User: The target is small ribosomal subunit protein bS16 from Rickettsia felis: MAVKIRLARGGAKKRPFYRVVVANATAPRDGDFLEKVGTYNPMLASDNSERVVLKKDRIEYWLGTGAKPTERVAKFIEQAGVTLPEKVKKEMEVKAKNRKVRPSKKEAKEA

The starting antibody Fv is: VH: QVQLVQSGAEVKKPGSSVKVSCKASGGTLDDSYMHWVRQAPGQGLEWIGRIYWGVLFPNYNQKFKGRATITADKSTSTAYMELSSLRSEDTAVYYCARTIDTGRPYLAYWGQGTLVTVSS VL: QIQLTQSPSSLSASVGDRVTITCSASSSEGYMYWYQQKPGKAPKAWIYYNSNLASGVPSRFSGSGSGTDYTLTISSLQPEDFATYYCQQKYDTTWTFGGGTKVEIK

Predicted structure:
């Protein structure tokens, strides 16, 4: 069974707040999860240390079991100084190359 | 047809431990949770915790964290709930209950219950 | 940790009556679930995601509500509806049940 590390919405309508959660791949995006391993508060300035708070040891454990972070979470993990598995790094590199080749006028919405 | 069969009733002394088993048959387990819920005589339902069959990862009600241990064995399709440091207030019927899958997160299947009596 | 308060704790009604039971959550966190339990039996899933009937549940049952206040309604009470009904909610990974509402048929 695949396990992901992803964002789950929280907070009030005008005050978005996200949990960084470990969930099985089949769970609804804002549904059930196995463990909360961090928080992301987009209301805070980019240089505020509380903007992204991760439980690094728990993330390392789940990465070691083969859990797959979403692209957004993978960036947070790298920024926190945690080494991503080589497979995840390669997937991010391939996705970055594909964005360079595609026309920029296309919709750029990310989930 | 999913069936959950629990171990038999137990009589325990205060301070001891009990381990209740729940064997699942029928259906697939991997994308589901096994939950443990208890009910003291004449009282309501109380959630103890659960385990995700896919990776055998448990979650606990904070009230029982430190006393309850939930485990499972995929090879026998059996889940276990162990409660330590028993008190008379732990006298209850203990149920295992299972979700269908993570998209339908309600307890669709229930075991028959296991009466645990704690008395001196 | 959320607390769920069910009201009333018990009621008696006649066959054919409309019955409404309520469940109030201490915070506005998510979906409400309901379970039916008959004496000496394990509970059965009854309503999920506030208003969806579980498999086999008669259409006379309905669920509604949002925020902190939720109801289970029986439009025309039948003799087989004698049971205790529990609301239930999740917060993060923790499940909480309400205290239950016992419905008796006169």
């Amino acid at each position: 069974m695949a396990v992901k590390i992803r964002l789950a919405r929280g907070g009030a309508k005008k005050r978005p707040f996200y949990r960084v959660v470990v969930a099985n791949a089949t769970a609804p995006r804002d549904g059930d999860f196995l463990e909360k391993v961090g928080t992301y508060n987009p209301m805070l300035a980019s240089d505020n240390s509380e903007r992204v708070v991760l439980k690094k040891d728990r993330i390392e454990y789940w990465l070691g079991t083969g859990a797959k972070p979403t692209e957004r979470v993978a960036k947070f993990i790298e920024q926190a100084g945690v080494t991503l598995p080589e497979k995840v790094k390669k997937e991010m590199e391939v996705k970055a190359k594909n964005r360079k080749v595609r026309p920029s006028k296309k919709e750029a919405k990310e989930a | 047809q999913v069936q959950l069969v629990q171990s038999g009733a137990e009589v325990k002394k205060p301070g001891s431990s009990v381990k209740v088993s729940c064997k699942a048959s029928g259906g697939t387990l991997d994308d589901s949770y096994m939950h443990w819920v208890r009910q003291a005589p004449g009282q309501g339902l109380e959630w103890i915790g659960r385990i995700y069959w896919g990776v055998l990862f448990p979650n606990y009600n904070q009230k029982f964290k430190g006393r309850a241990t939930i485990t499972a064995d995929k090879s026998t399709s059996t889940a276990y709930m162990e409660l330590s440091s028993l008190r008379s207030e732990d006298t209850a019927v203990y149920y295992c209950a299972r979700t269908i899958d993570t998209g339908r997160p309600y307890l669709a299947y229930w075991g028959q219950g296991t009466l645990v009596t704690v008395s001196s | 940790q959320i607390q769920l308060t069910q009201s009333p704790s018990s009621l008696s009604a006649s066959v054919g009556d409309r019955v409404t039971i309520t469940c109030s959550a201490s915070s506005s966190e998510g979906y409400m679930y309901w379970y039916q339990q008959k004496p000496g039996k394990a509970p059965k899933a009854w309503i999920y995601y506030n208003s969806n009937l579980a498999s086999g549940v008669p259409s006379r049952f309905s669920g509604s509500g949002s925020g902190t206040d939720y109801t289970l309604t029986i439009s025309s009470l039948q003799p087989e509806d004698f049971a205790t009904y529990y609301c239930q909610q999740k917060y993060d990974t923790t499940w909480t049940f309400g205290g239950g509402t016992k419905v008796e048929i006169k």

Where do they meet?

Reply: All structures and binding effects here are computed, and none is measured. Numbering runs sequentially along each chain, and binder residues carry a VH or VL label.

The site centres on target Asp32, Phe33 and Leu34, where a loop runs into a strand. VH Arg50 and VL Lys90 form salt bridges with Asp32, VL CDR3 lies against Phe33, and VH aromatic rings gather around Leu34. Target Met1, Arg19, Asn24, Thr26 and the helix residue Trp62 extend the surface.

User: For the first round, state whether VH F57T is favourable or unfavourable for binding.

Reply: Strongly unfavourable, by prediction. VH Phe57 in CDR2 rests against target Leu34 and Trp62, and with threonine the model finds no reliable pose. The small side chain probably cannot cover this hydrophobic patch. The starting sequence remains the working design.

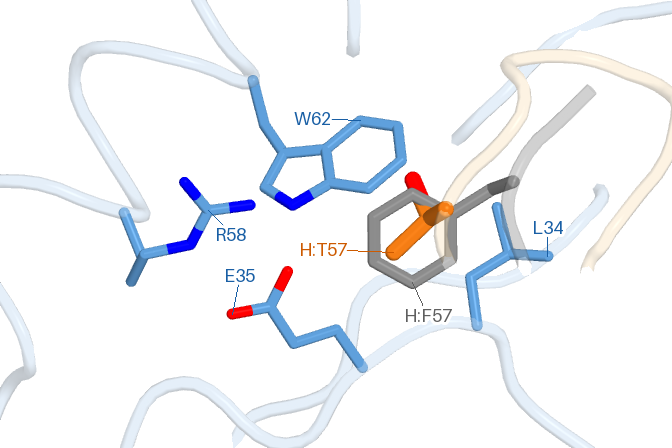
VH F57T beside target Leu34 and Trp62, with the old side chain gray, the new one orange and target residues blue. Dashes in these pictures mark polar contacts in a single prediction; the text follows the consensus of the predictions, so the two can differ.

User: VH D30Y would impair recognition of the target. True?

Reply: Not true; predicted recognition stays steady. VH Asp30 in CDR1 touches target Met1, and tyrosine keeps that contact while adding a hydrogen bond to its backbone. VH Asp31 loses its own contact with Met1, so the changes may offset each other. The substitution is dropped.

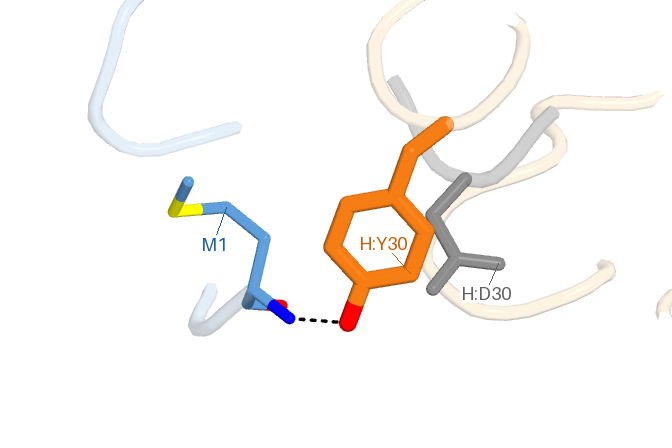
VH D30Y beside target Met1.

User: Is VH N59I a gain or a loss for binding?

Reply: A large predicted loss. VH Asn59 in CDR2 hydrogen-bonds to the backbone of target Leu34. An isoleucine side chain cannot make that bond, and the variant cannot be placed on the target with confidence. The asparagine seems to act as an anchor, and it stays.

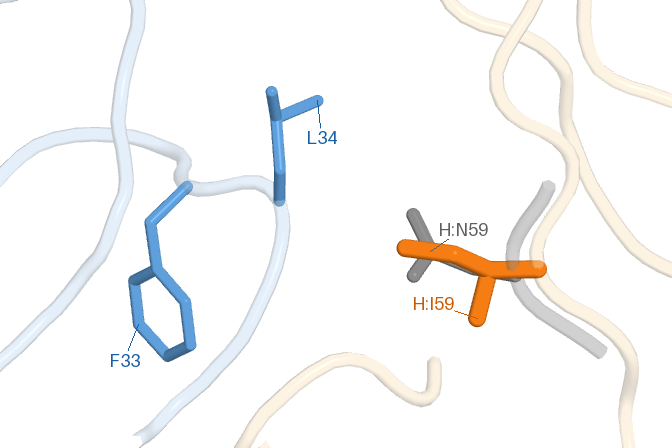
VH N59I beside target Phe33 and Leu34.

User: Rate VH D31M with VH Y33L: helps, hurts, or neutral?

Reply: Hurts, in the model. In CDR1, VH Asp31 hydrogen-bonds to target Asn24 and Thr26; methionine lies against Met1 and Asn24 and bonds to the latter only through its backbone. VH Tyr33 covers target Asp32 and Leu34, which leucine hardly reaches. The salt bridge from VL Lys90 to Asp32 also goes. Either substitution could be responsible, and neither is kept.

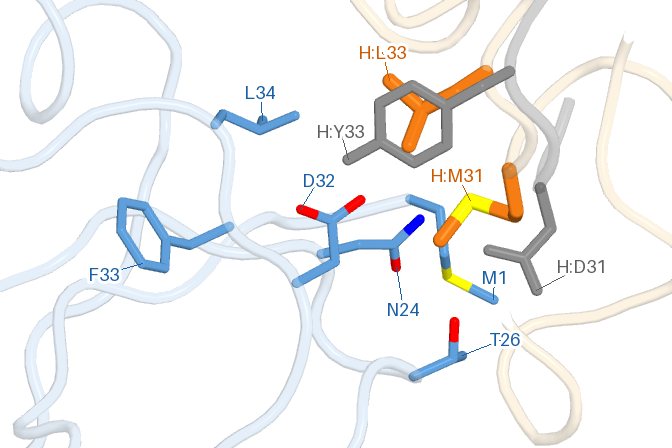
VH D31M and Y33L with target Met1, Asn24, Thr26, Asp32 and Leu34.

User: Is VH Y52Q with VH G54F favourable or unfavourable?

Reply: Neither; the prediction looks neutral. In CDR2, VH Tyr52 presses on target Asn24 and Leu34, while glutamine hydrogen-bonds to Asn24 and still touches Leu34. VH Gly54 only grazes target Met1, whereas phenylalanine covers Met1 and Val3. Losses elsewhere, including the bond from VH Asp31 to Asn24, may cancel these additions. The working design stands.

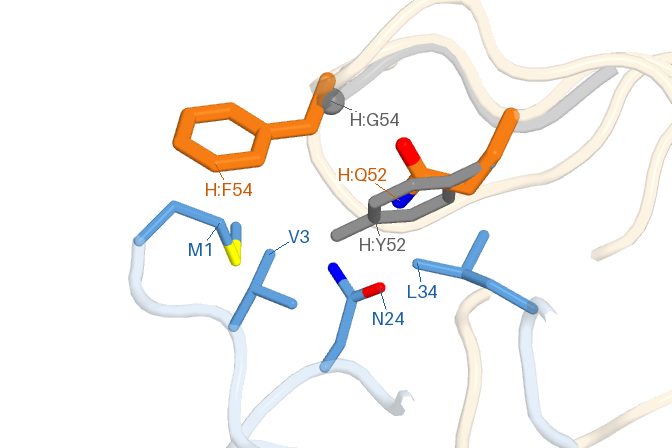
VH Y52Q and G54F with target Met1, Val3, Asn24 and Leu34.

User: VL A54M would impair recognition. True?

Reply: Not true; modelled recognition is about the same. Neither alanine nor methionine at this CDR2 position makes lasting contact with the target. Contacts shift elsewhere without evident net effect, and alanine stays.

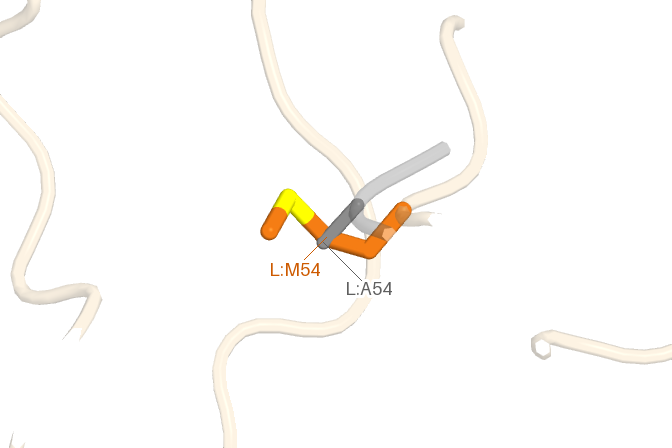
VL A54M, with the old binder laid onto the new pose and no target residue near enough to draw.

User: Do you see VH G103S as a gain or a loss?

Reply: A predicted gain. VH Gly103 in CDR3 has no consistent contact, whereas serine settles against Pro28 in a target loop. That contact may help, and replacing a flexible glycine may also steady the CDR. Serine enters the working design.

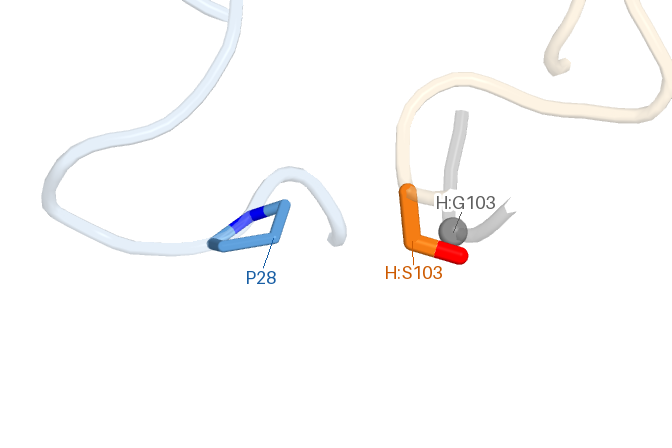
VH G103S beside target Pro28.

User: Rate VH Y33F with VH P105S: helps, hurts, or neutral?

Reply: Neutral, as computed. Phenylalanine preserves the contacts of VH Tyr33 with target Asp32 and Leu34. In CDR3, VH Pro105 scarcely meets Asp32, while serine touches it and forms a hydrogen bond. Perhaps offsetting this, VH Ser103 leaves target Pro28 and VH Asp31 loses its bond to target Thr26. The pair is set aside.

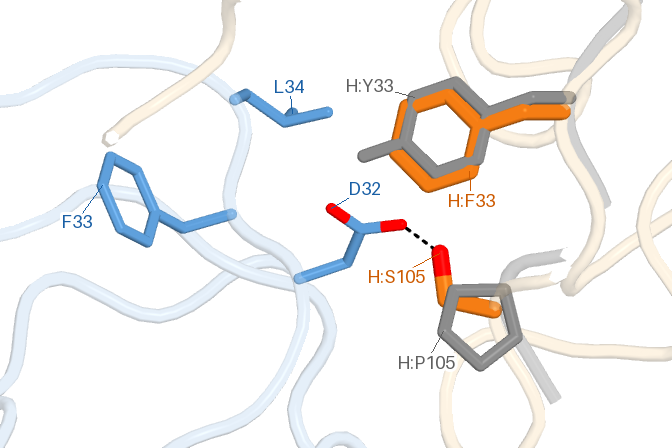
VH Y33F and P105S with target Asp32, Phe33 and Leu34.

User: State whether VH D30Y with VH Y52V is favourable or unfavourable.

Reply: Unfavourable, by prediction. At VH position 30, both residues only brush target Met1. At VH position 52, valine keeps target Leu34 but exchanges the ring's contact with Asn24 for one with Met1. Since VH D30Y alone looks neutral in an earlier round, valine is the likelier cause, though it is not isolated here. Neither is kept.

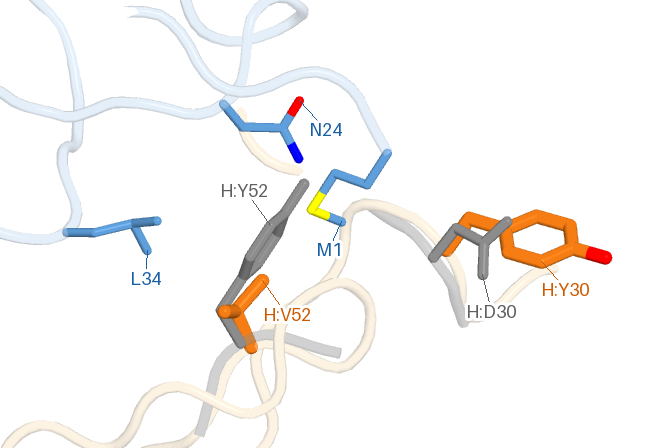
VH Y52V and D30Y with target Met1, Asn24 and Leu34.

User: VH F57H would impair recognition. True?

Reply: Not true; predicted recognition holds level. Histidine sits against target Leu34 and Trp62 as phenylalanine does, although VH Ser103 slips off target Pro28. Set beside the threonine result, this suggests that a flat ring matters here and that it can be polar. The working design is unchanged.

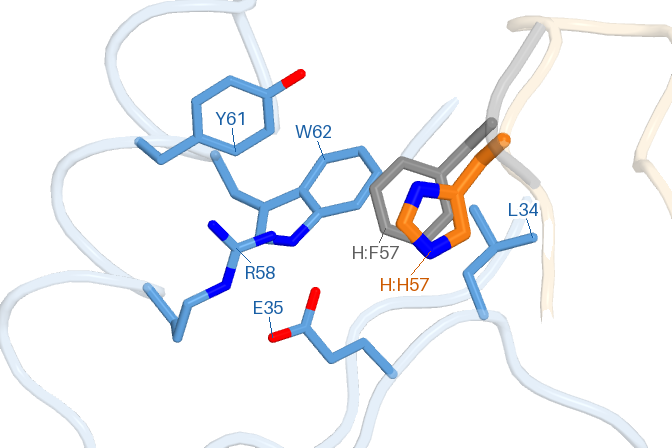
VH F57H with target Leu34, Glu35 and Trp62.

User: Is VH Y52F a gain or a loss?

Reply: A gain, in the model. Phenylalanine meets target Asn24 and Leu34 just as tyrosine does, so the contacts do not explain it. One possibility is that the tyrosine hydroxyl sheds water on binding without finding a partner. VH Phe52 is carried forward.

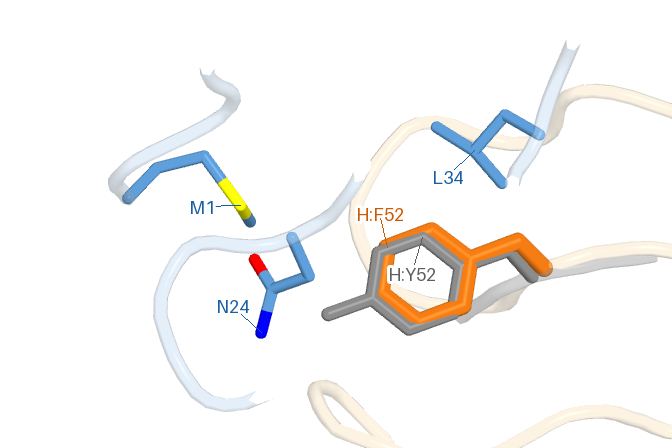
VH Y52F with target Met1, Asn24 and Leu34.

User: Rate VH F57H with VH P105T: helps, hurts, or neutral?

Reply: Helps slightly, by prediction. VH Phe57 now touches target Leu34, Glu35 and Trp62; histidine gives up Glu35 but adds a hydrogen bond to the Leu34 backbone. Threonine rests on target Asp32, which proline hardly reaches. Histidine alone looks neutral in the earlier working design, so the benefit may come from threonine, the pairing or the changed background. Both are kept.

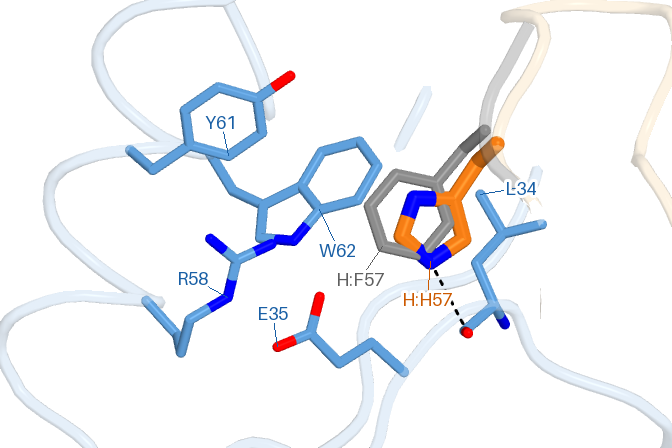
VH F57H with target Leu34, Glu35, Arg58, Tyr61 and Trp62.

User: Is VH Y33W with VL Y31K favourable or unfavourable?

Reply: Favourable, as modelled. VH Tyr33 lies against target Asp32 and Leu34, whereas tryptophan lies against Phe33 and Leu34, a hydrophobic pair that plausibly suits its broad ring. VL position 31, in CDR1, has no persistent target contact before or after. Tryptophan offers the more direct explanation, but this round cannot separate the two. Both join the working design.

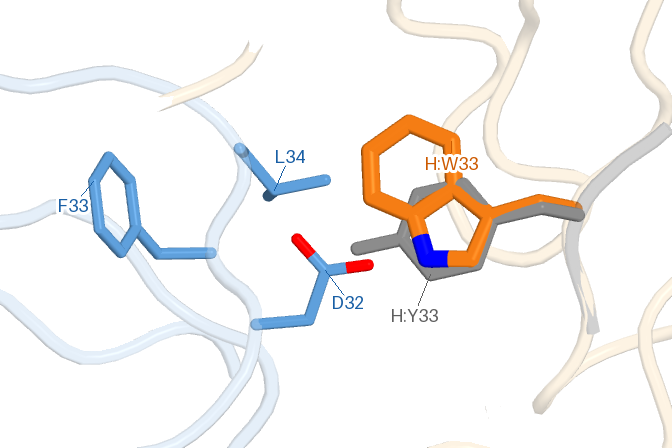
VH Y33W with target Asp32, Phe33 and Leu34.

User: VH T105Y would impair recognition. True?

Reply: Not true; computed recognition barely moves. VH Thr105 contacts target Asp32, and tyrosine extends to Gly31 as well. VH Ser103 loses target Pro28, however, so the added bulk may just trade one contact for another. Threonine stays.

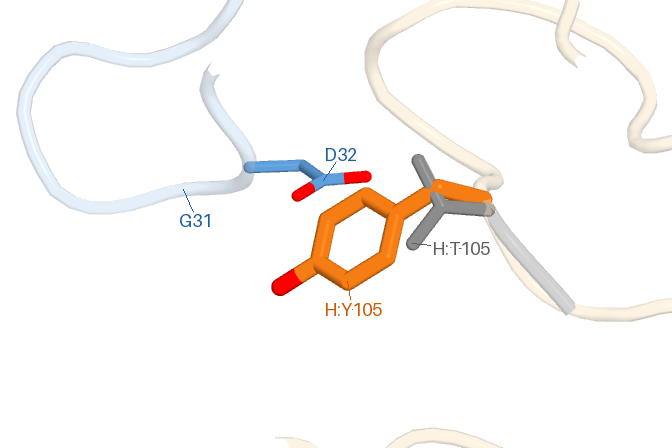
VH T105Y beside target Gly31 and Asp32.

User: Is VH W33K with VH S103N a gain or a loss?

Reply: A large predicted loss. Lysine forms a salt bridge with target Asp32 but abandons the tryptophan's contacts with Phe33 and Leu34. Asparagine touches target Pro28, as serine does. Hydrogen bonds from VH His57 to the target Leu34 backbone and from VH Thr102 to target Thr26 disappear. Another charge probably cannot replace the ring when Asp32 already has two positive partners, though asparagine may share the blame. Both are discarded.

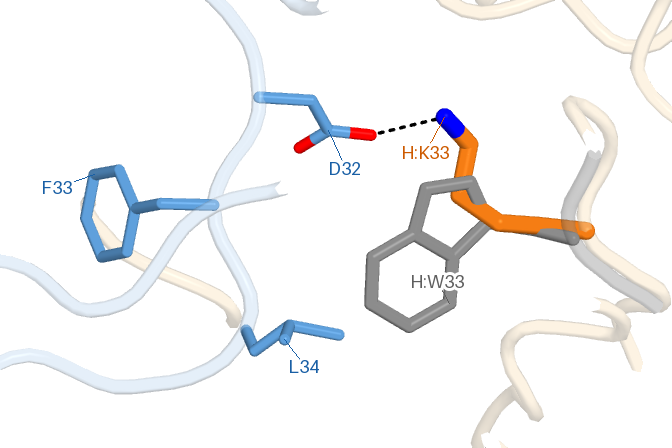
VH W33K with target Asp32, Phe33 and Leu34.

User: Rate VH D31V with VH T105M: helps, hurts, or neutral?

Reply: Neutral, in the model. Valine forfeits the hydrogen bonds of VH Asp31 to target Asn24 and Thr26, while methionine keeps threonine's contact with target Asp32. New contacts may compensate: VH Thr102 meets target Asn24, and VL Glu29 meets target Gly11 and Ala12. Neither substitution is adopted.

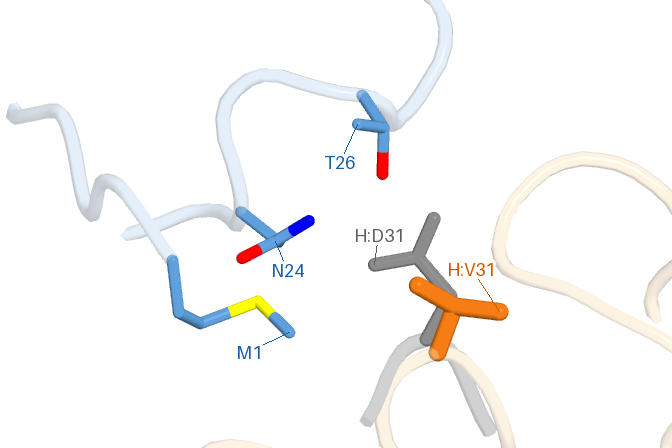
VH D31V with target Met1, Asn24 and Thr26.

User: State whether VL E29Q is favourable or unfavourable.

Reply: Neither; predicted binding is about the same. VL Glu29 in CDR1 forms a salt bridge with target Arg19, and uncharged glutamine holds no stable contact. The bridge may be dispensable because VL Asp92 also pairs with that arginine. Glutamate stays.

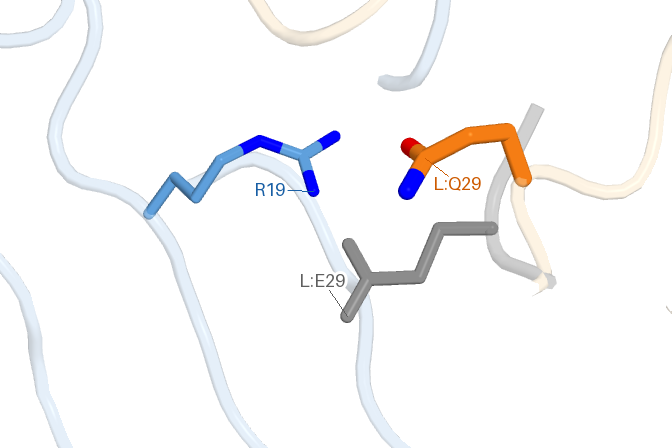
VL E29Q beside target Arg19.

User: VH T102V would impair recognition. True?

Reply: Not true; recognition is expected to stay steady. VH Thr102 in CDR3 hydrogen-bonds to target Thr26 and to the backbone of Thr26 and Ala27. Valine, similar in shape but lacking the hydroxyl, nestles against both residues without those bonds. Fit may count for as much as polarity here. The working design keeps threonine.

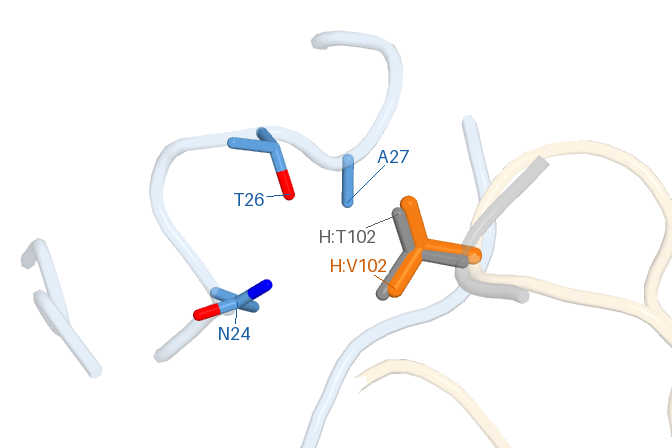
VH T102V with target Asn24, Thr26 and Ala27.

User: Which design comes out best overall?

Reply: The best predicted design is: VH: QVQLVQSGAEVKKPGSSVKVSCKASGGTLDDSWMHWVRQAPGQGLEWIGRIFWGVLHPNYNQKFKGRATITADKSTSTAYMELSSLRSEDTAVYYCARTIDTSRTYLAYWGQGTLVTVSS VL: QIQLTQSPSSLSASVGDRVTITCSASSSEGKMYWYQQKPGKAPKAWIYYNSNLASGVPSRFSGSGSGTDYTLTISSLQPEDFATYYCQQKYDTTWTFGGGTKVEIK

It carries VH Y33W, Y52F, F57H, G103S and P105T, plus VL Y31K. It is predicted to be far better than the start, and its interface is modelled with confidence.

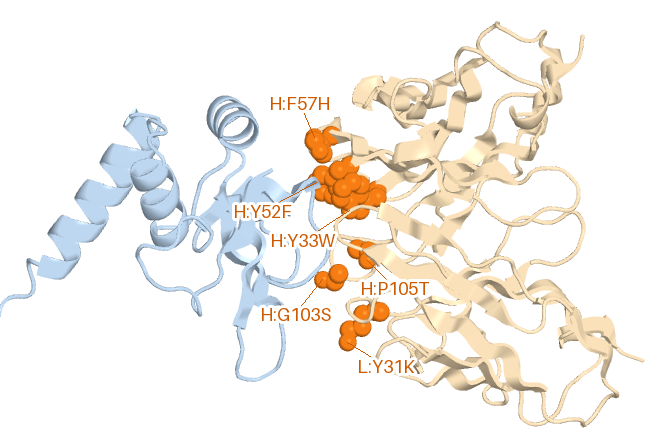
The whole final complex, with the target pale blue, the binder pale orange and side chains that differ from the start as orange spheres.

User: What does this target want from a binder?

Reply: The predictions favour aromatic rings around target Leu34: tryptophan at VH 33, reaching target Phe33; phenylalanine at VH 52, beside target Asn24; and histidine or phenylalanine at VH 57, against target Trp62. They also favour asparagine at VH 59 to bond with the Leu34 backbone, and serine over glycine at VH 103, next to target Pro28.

Complementary charges frame that core, with VH Arg50 and VL Lys90 at target Asp32, and VL Asp92 at target Arg19 and Lys36, although no round tests them. VH positions 30, 102 and 105 and VL position 29 look more tolerant.

The predictions argue against threonine at VH 57 and isoleucine at VH 59. Less directly, since they come from paired substitutions, they also disfavour leucine or lysine at VH 33 and valine at VH 52. Keeping the Leu34 patch covered and its backbone bonded appears to matter more than adding hydrogen bonds or salt bridges around it.